The target is an Rrf2 family protein from Bacillales.

Target sequence: MRIKSGVEQALSILVILATQSEEQPVKSDIISARLKVSPSYLKKVMRKLVVNQLIASVSGNQGGFSLARPADQITMLDILDAIEGTDPFLQVDGLIQSVFPETELAVKGEELFTEVFLEAQMSYRKTLQTVTLEAILEQTIGTSDFRLVDWNKEMGKQDILALQSVNWRNEQ

Starting minibinder sequence: SMTKEEKKSYVTYSILYLFDAFKKGEKVDPDDVRGLLRAAEALGDKRAIQEAKALLKQVEKRIAEDAQ

Predicted structure:
């Protein structure tokens, strides 16, 4: 199983928004420039985060994005599910039953195989559920006061101009 | 009132909480798991349905084994 690259990008977006010191939402072009991803790719990731109520979109000239929930109410599991979706990990279409000679054995065998993979799935998902965005930020920064950056000011006009020479990820 | 997405999250978190408790050897009431299964079914959450069914079987198996 491989976690999609969108998960790392979602984590990074949420870190930017969680560390925003002002109530002003962070503008999407600032986020795109900081992460070195194309605006079109960013839009796809941001939409998944909005639909799953991790971030909020604000319209208008002073608009942008902000967290939809406090960082202590966002888990690593929430982020994974927002990007990877909620389809079943194991799809069982009855093929397993076709390799057993008796109906009772076929049902039992399919159940045992399914149980093993679902137990593994629940184990890793529980691990991710126990870790909040806030917990990671507090451990990284060393304080519970992690709203230290006004990203809209940090990415000033000069920074945007410098980024015009940078190769965009996912467009090359 | 809770949105559909909030209800799905609550059901998932509850299943995973009971799964963790079960793996740690704590007693898990099968009726609690059945309630979560019914909630997952009402929400159409296929992953939660599969997880709740798997947990329910494990809980029932331990109860049967402990009764021997």
């Amino acid at each position: 199983m491989r976690i999609k690259s969108g998960v790392e990008q979602a984590l990074s977006i949420l870190v930017i928004l969680a560390t925003q010191s002002e109530e002003q939402p962070v503008k999407s072009d600032i986020i795109s420039a900081r992460l070195k991803v194309s605006p079109s790719y960013l839009k796809k990731v941001m939409r998944k985060l909005v639909v799953n109520q991790l971030i909020a979109s604000v319209s208008g000239n002073q608009g942008g994005f902000s967290l939809a929930r406090p960082a202590d109410q966002i888990t690593m599991l929430d982020i994974l599910d927002a990007i990877e979706g909620t389809d079943p990990f194991l799809q069982v279409d009855g093929l397993i039953q076709s390799v057993f000679p008796e109906t009772e054995l076929a049902v039992k065998g399919e159940e045992l195989f399914t149980e093993v993979f679902l137990e593994a799935q629940m184990s890793y998902r529980k691990t991710l559920q126990t870790v909040t965005l806030e917990a990671i930020l507090e451990q990284t920064i060393g304080t519970s006061d992690f709203r230290l950056v006004d990203w809209n000011k940090e990415m000033g006009k000069q920074d945007i101009l410098a980024l015009q020479s940078v190769n965009w990820r996912n467009e090359q | 009132s809770m949105t559909k997405e909030e209800k799905k999250s609550y059901v998932t978190y509850s299943i995973l909480y009971l799964f963790d408790a079960f793996k740690k050897g704590e007693k898990v009431d099968p009726d609690d798991v059945r309630g979560l299964l019914r909630a997952a079914e009402a929400l159409g959450d296929k992953r939660a349905i599969q997880e709740a069914k798997a947990l329910l079987k494990q809980v029932e198996k331990r109860i049967a084994e402990d009764a021997q």

All structures here are modeled, so every effect on binding is a prediction, not a measurement.

Q: After the binder substitution R47Q, does predicted binding go down?

A: No, it stays about level. In binder helix 3, R47 forms a salt bridge with target D81 and hydrogen-bonds to the backbone of G85 and D87, but sits near the target's positive R125. Glutamine gives up those bonds and rests against target T86, Q121 and R125. Relief from charge repulsion may offset the loss. The starting sequence remains the working design.

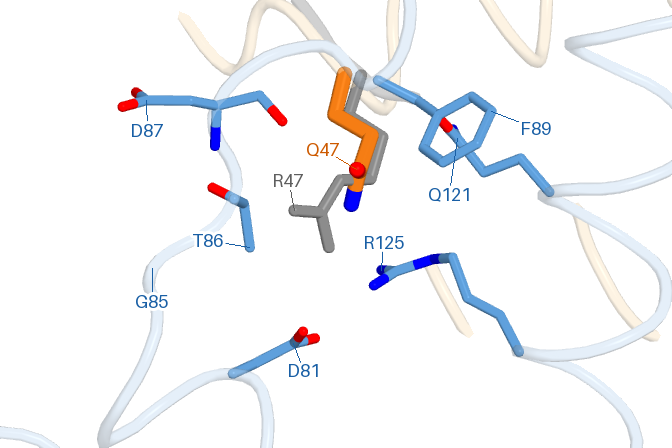
R47Q near target D81, G85, D87 and R125, with the old side chain gray, the new one orange and target residues blue. These views use one predicted model apiece and draw its polar contacts as dashes; the discussion ignores those that don't recur across predictions.

Q: Does E5L give better predicted affinity than the working design has?

A: No, about equal affinity. E5, in binder helix 1, has no consistent partner. Leucine reaches target N52 and Q53, while binder K46 and Q50 lose their packing against target P88 and L118, respectively. The changes may cancel, and E5 stays.

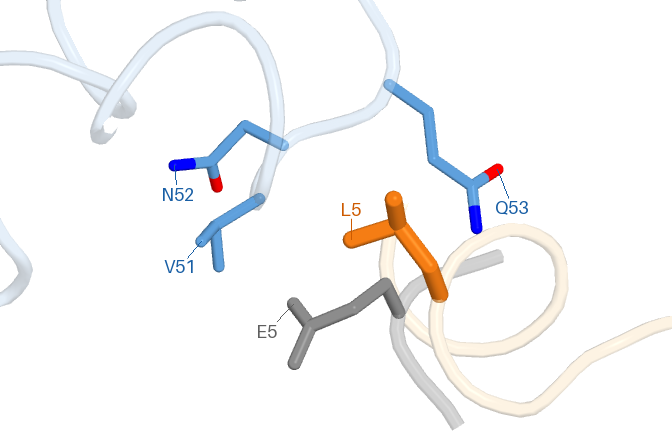
E5L beside target V51, N52 and Q53.

Q: Do F19W and R47D together leave predicted binding unchanged?

A: No, it goes down, and the variant cannot be placed reliably on the target. F19, in binder helix 1, lies against target E119, M122 and S123, where tryptophan may be too bulky. Aspartate at binder position 47 could repel target D81. Either might be responsible, and neither is kept.

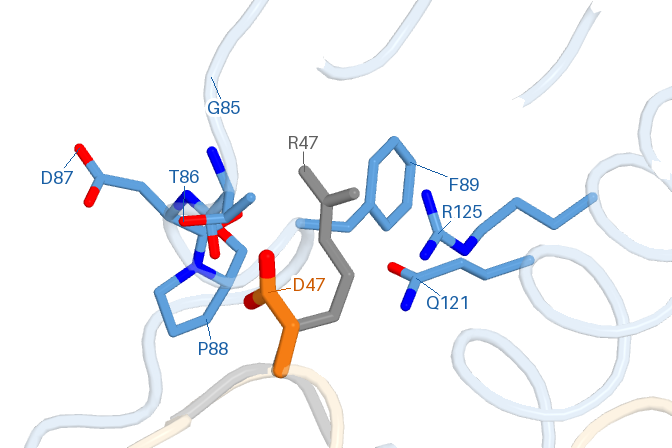
R47D laid onto the earlier design's pose, near target T86, D87 and R125.

Q: With L16M and D20S, does predicted binding fall?

A: Yes, it falls. In binder helix 1, L16 nestles among target M122, R125, K126 and Q129, and D20 leans on that same lysine. A more flexible methionine or a shorter serine might loosen this patch, but the variant has no trustworthy pose to examine. Both are set aside.

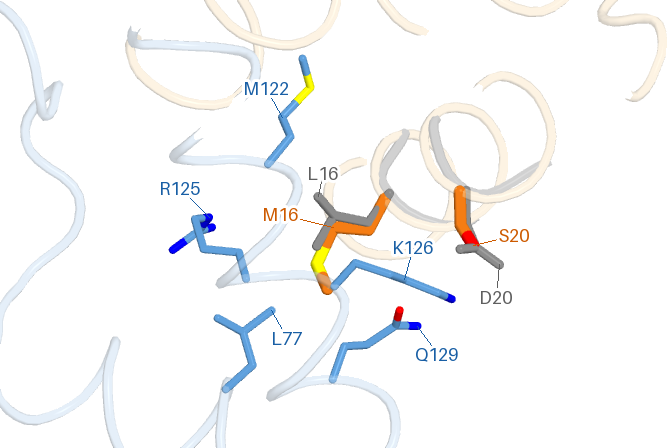
L16M and D20S laid onto the earlier design's pose, near target M122, K126 and Q129.

Q: Does pairing L16E with A54I improve predicted affinity?

A: No, affinity is poorer, and the binding geometry is uncertain. Glutamate puts a charge where the binder's leucine meets target M122. In binder helix 3, isoleucine adds bulk where A54 touches target L118. Either could be costly, and the working design stands.

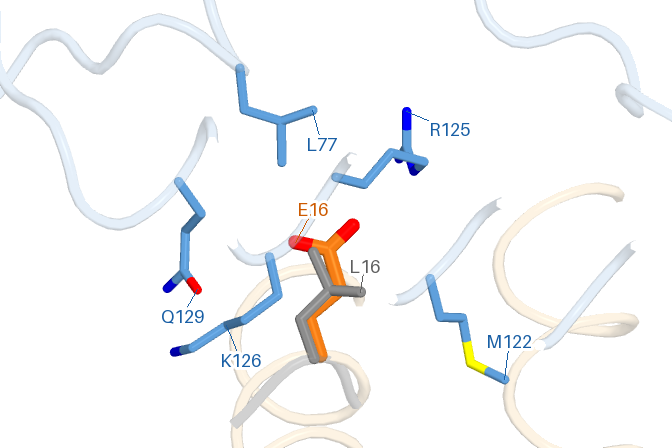
L16E laid onto the earlier design's pose, among target L77, M122, R125 and K126.

Q: Does S9R leave predicted binding where it is?

A: No, it goes up sharply. S9, in binder helix 1, only grazes target D78. Arginine reaches far enough to form a salt bridge with D78, hydrogen-bond to the backbone of target Q73 and pack against target R69. These gains apparently outweigh the nearby positive charge of R69. This variant becomes the working design.

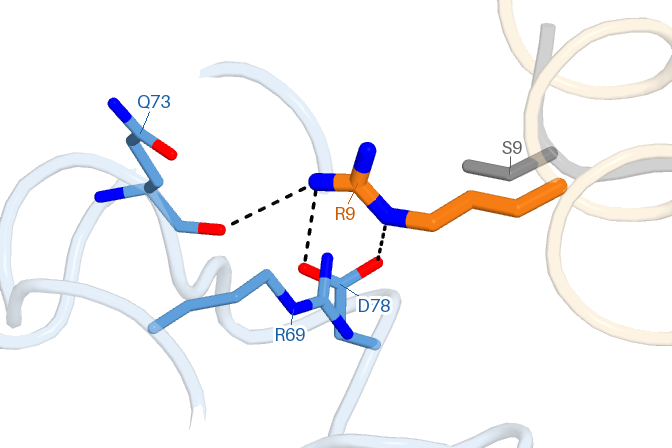
S9R with target R69, Q73 and D78.

Q: After R9K and R47W, does predicted binding go down?

A: Yes, a long way, and no dependable pose emerges. Lysine keeps the charge at binder position 9 but may not span target D78 and Q73 as arginine does. Tryptophan at 47 is bulky and cannot form the salt bridge to target D81. Their effects cannot be separated, and both arginines stay.

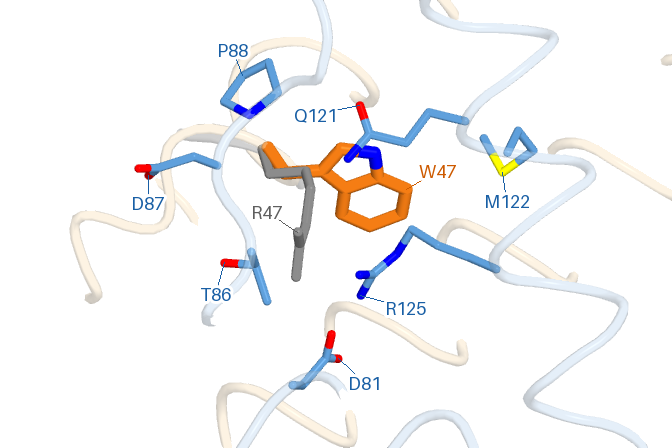
R47W near target D81, T86, Q121 and R125.

Q: Does Y17D give better predicted affinity than the working design has?

A: Yes, better affinity. Y17, in binder helix 1, makes only glancing contact with target K126. Aspartate forms a salt bridge with that lysine and a hydrogen bond to target Q129, suggesting that complementary charge is worth more here than a large ring. D17 joins R9 in the working design.

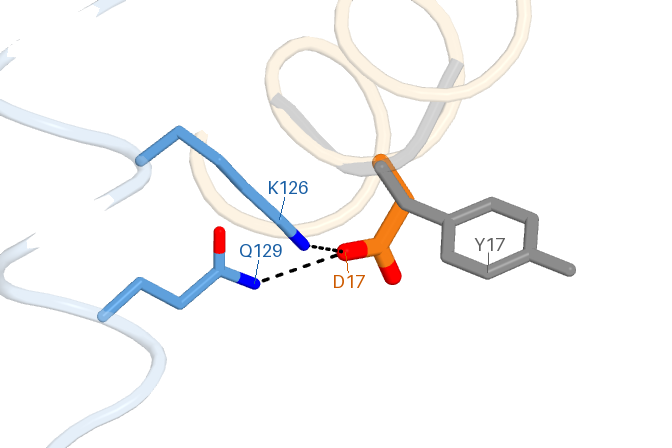
Y17D with target K126 and Q129.

Q: Is predicted binding unchanged by K8Q together with D45N?

A: No, it goes up. In binder helix 1, K8 has no lasting contact, whereas Q8 just brushes target T86. Binder loop residue 45 rests on T86 both before and after. These contacts do little to explain the gain, and neither substitution can take the credit alone. Both are carried forward.

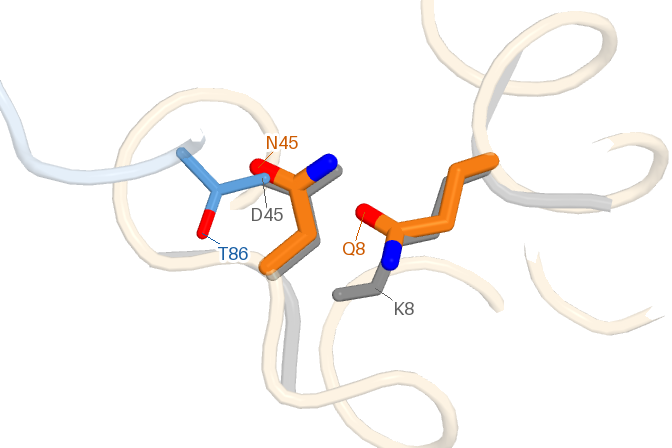
D45N and K8Q around target T86.

Q: With E6Q and Q8M, does predicted binding drop?

A: No, it holds roughly level. Both positions lie in binder helix 1. Glutamine at 6 retains only a trace of glutamate's packing against target Q53, while methionine at 8 makes fuller contact with target T86. One change may balance the other. The working design keeps E6 and Q8.

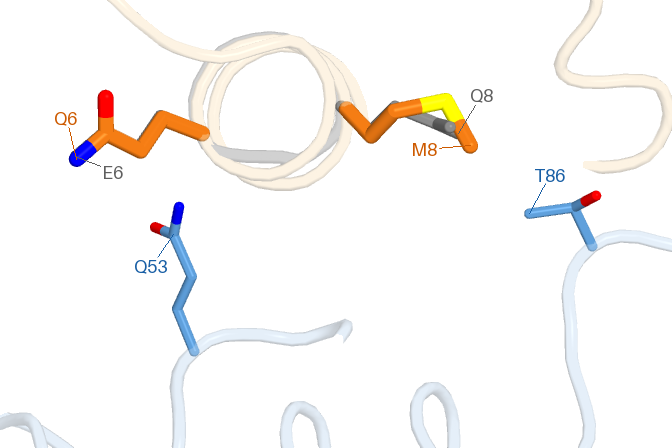
E6Q and Q8M with target Q53 and T86.

Q: Does E51W raise predicted affinity?

A: No, affinity is far poorer. E51, in binder helix 3, hydrogen-bonds to target Q121, touches M122 and forms a salt bridge with R125. Tryptophan packs against all three and still bonds to Q121, but the salt bridge disappears, as does the bond from binder R47 to the target D87 backbone. Extra packing seems a poor exchange for these, so E51 stays.

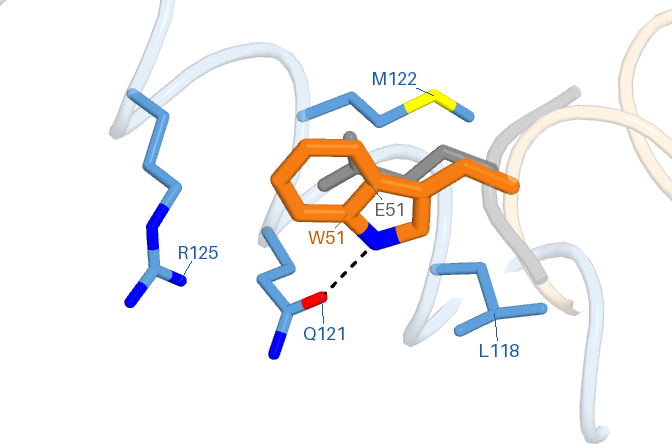
E51W among target L118, Q121, M122 and R125.

Q: Does A54R leave predicted binding unchanged?

A: No, it falls steeply. The binder's small alanine sits against the hydrophobic side chain of target L118. A long, charged arginine plausibly crowds that spot, although there is no reliable pose to confirm a clash. A54 is retained.

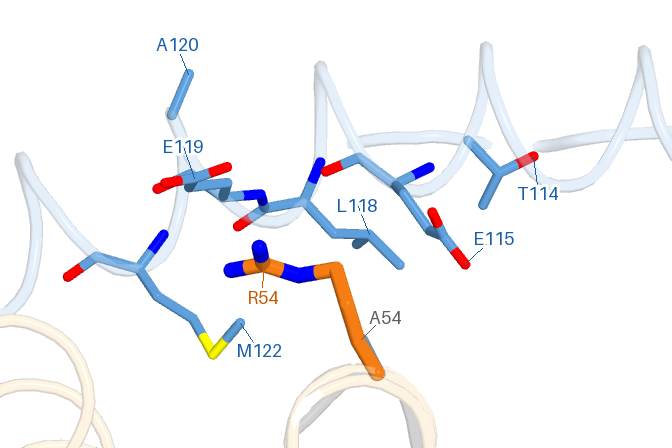
A54R laid onto the earlier design's pose, near target E115, L118 and M122.

Q: After F19Y and E51D, does predicted binding go down?

A: Yes, it goes down. Tyrosine preserves the packing of binder F19 and adds hydrogen bonds to target S123 and the E119 backbone. Binder L16 and Q50 gain contacts too. The shorter aspartate still reaches target Q121 and M122 but loses the R125 salt bridge. That loss may outweigh the gains, though the pair does not isolate it. Neither substitution is kept.

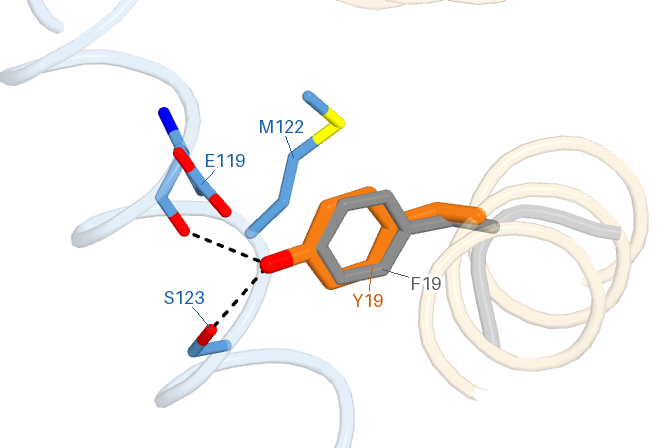
F19Y with target E119, M122 and S123.

Q: Do R47L and E51L give better predicted affinity than the working design has?

A: No, much poorer affinity. Both leucines find surfaces to lie on, with binder L47 against target T86, P88, Q121 and R125, and binder L51 against target L118 and M122. However, the salt bridges to target D81 and R125 vanish, along with hydrogen bonds from binder R47 and Q50 to the target's loop. Hydrophobic contact apparently cannot replace this polar network, and the pair is dropped.

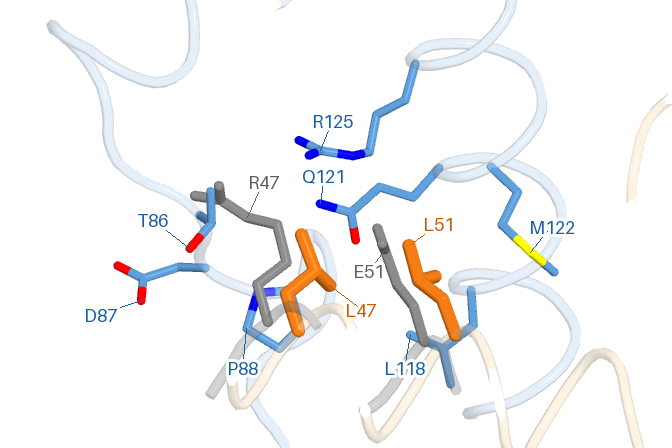
R47L and E51L near target T86, P88, L118, M122 and R125.

Q: With E51V, does predicted binding weaken?

A: Yes, greatly, and the binder's placement becomes uncertain. Short, nonpolar valine can offer neither the hydrogen bond to target Q121 nor the salt bridge to R125, which probably explains the drop. The working design keeps its glutamate.

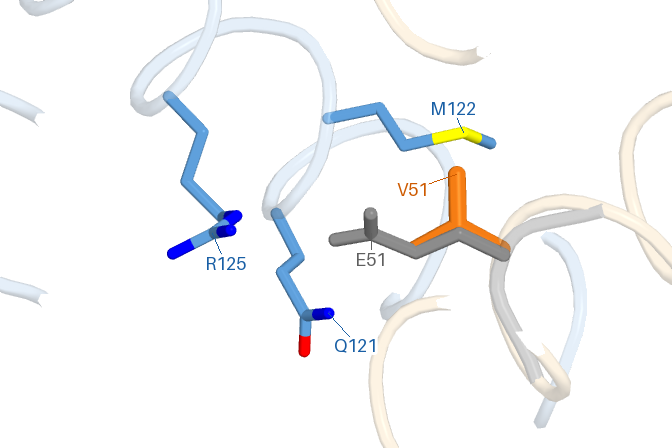
E51V laid onto the earlier design's pose, beside target Q121, M122 and R125.

Q: Does D20E improve predicted affinity?

A: No, it is about equal. Either acid at this position in binder helix 1 rests against target K126, so the extra length finds no new partner. Elsewhere, binder R9 stops packing against target R69, with no evident net cost. D20 stays.

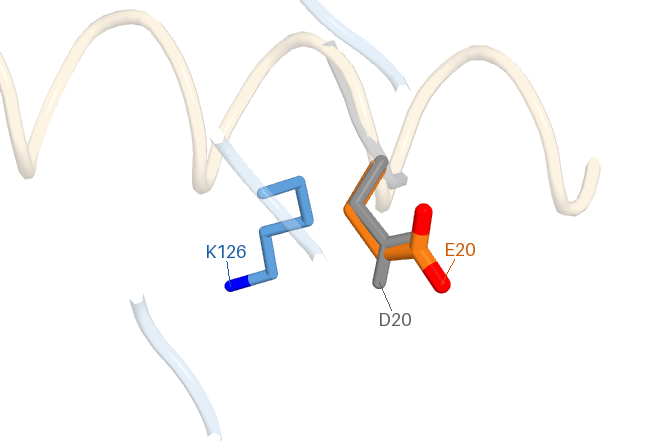
D20E beside target K126.

Q: Does E51Q leave predicted binding as it is?

A: No, it goes down sharply. Glutamine is nearly the size of glutamate and keeps both the hydrogen bond to target Q121 and the contact with M122. What it lacks is the negative charge, and with it the salt bridge to target R125. So close a comparison strongly suggests that the charge pair matters. E51 is retained.

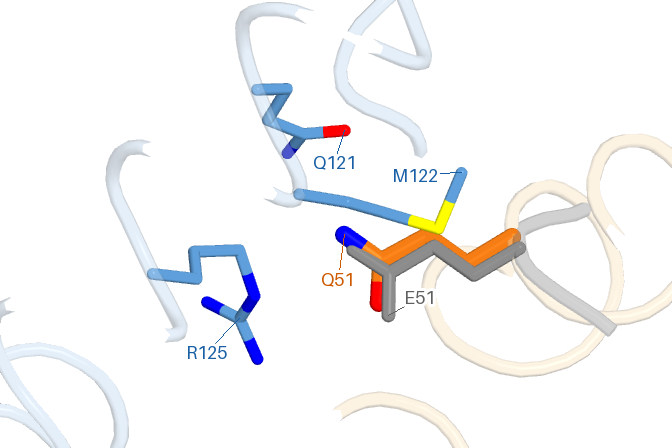
E51Q with target Q121, M122 and R125.

Q: After L16W and R47E, does predicted binding decline?

A: Yes, by a wide margin, with no convincing bound arrangement. Tryptophan may overfill the space that binder L16 occupies against target M122, R125 and K126. Glutamate at binder position 47 would bring a negative charge toward target D81 and D87. The share of each is unknown, and neither is kept.

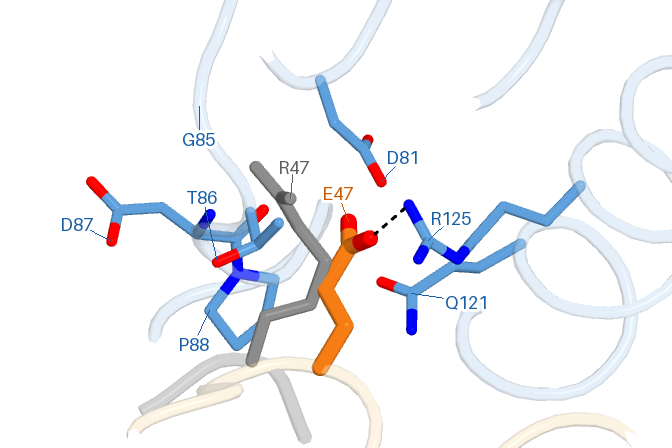
R47E near target D81, T86, D87 and R125.

Q: Does F19W alone give better predicted affinity than the working design has?

A: No, far poorer affinity. Binder F19 fits against target E119, M122 and S123, whereas the tryptophan variant has no well-defined pose. This time the loss belongs to a single substitution, and the likely reason is that the larger ring does not fit. F19 stays.

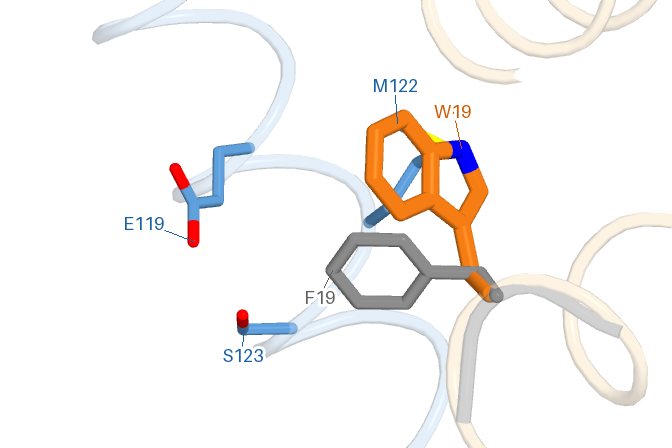
F19W laid onto the earlier design's pose, beside target E119, M122 and S123.

The best design of the series carries K8Q, S9R, Y17D and D45N. It is predicted to bind far better than the start, and its interface is modeled with confidence.

Final sequence: SMTKEEKQRYVTYSILDLFDAFKKGEKVDPDDVRGLLRAAEALGNKRAIQEAKALLKQVEKRIAEDAQ

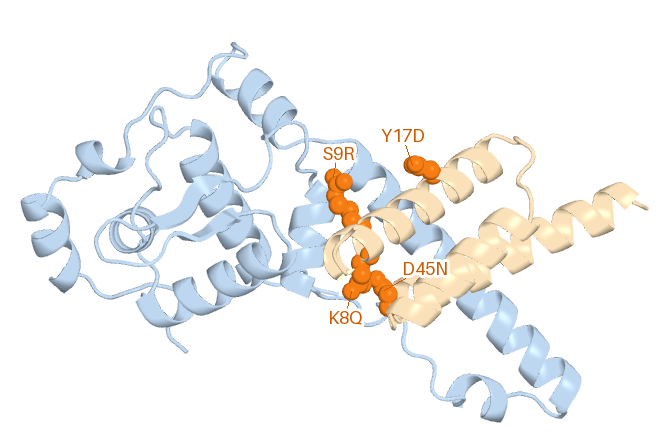
The whole final complex, with the target pale blue, the binder pale orange and side chains that differ from the start as orange spheres.

For this target, the predictions favor well-placed charge pairs on binder helices 1 and 3: arginine at 9 for target D78 and the Q73 backbone, aspartate at 17 for target K126 and Q129, and glutamate at 51 for target R125 and Q121. Binder Q8 and N45, near target T86, are favored as a pair.

They also favor keeping the binder's hydrophobic L16 and F19 against target M122, and a small A54 against target L118. Binder R47 bonds to target D81 and the nearby loop, though glutamine does about as well in the starting design. The substitutions tried at binder positions 5, 6 and 20 offer no predicted gain.

The clearest things to avoid, by these predictions, are tryptophan at binder position 19, arginine at 54 and loss of the negative charge at 51, even when the replacement makes more contact with the target.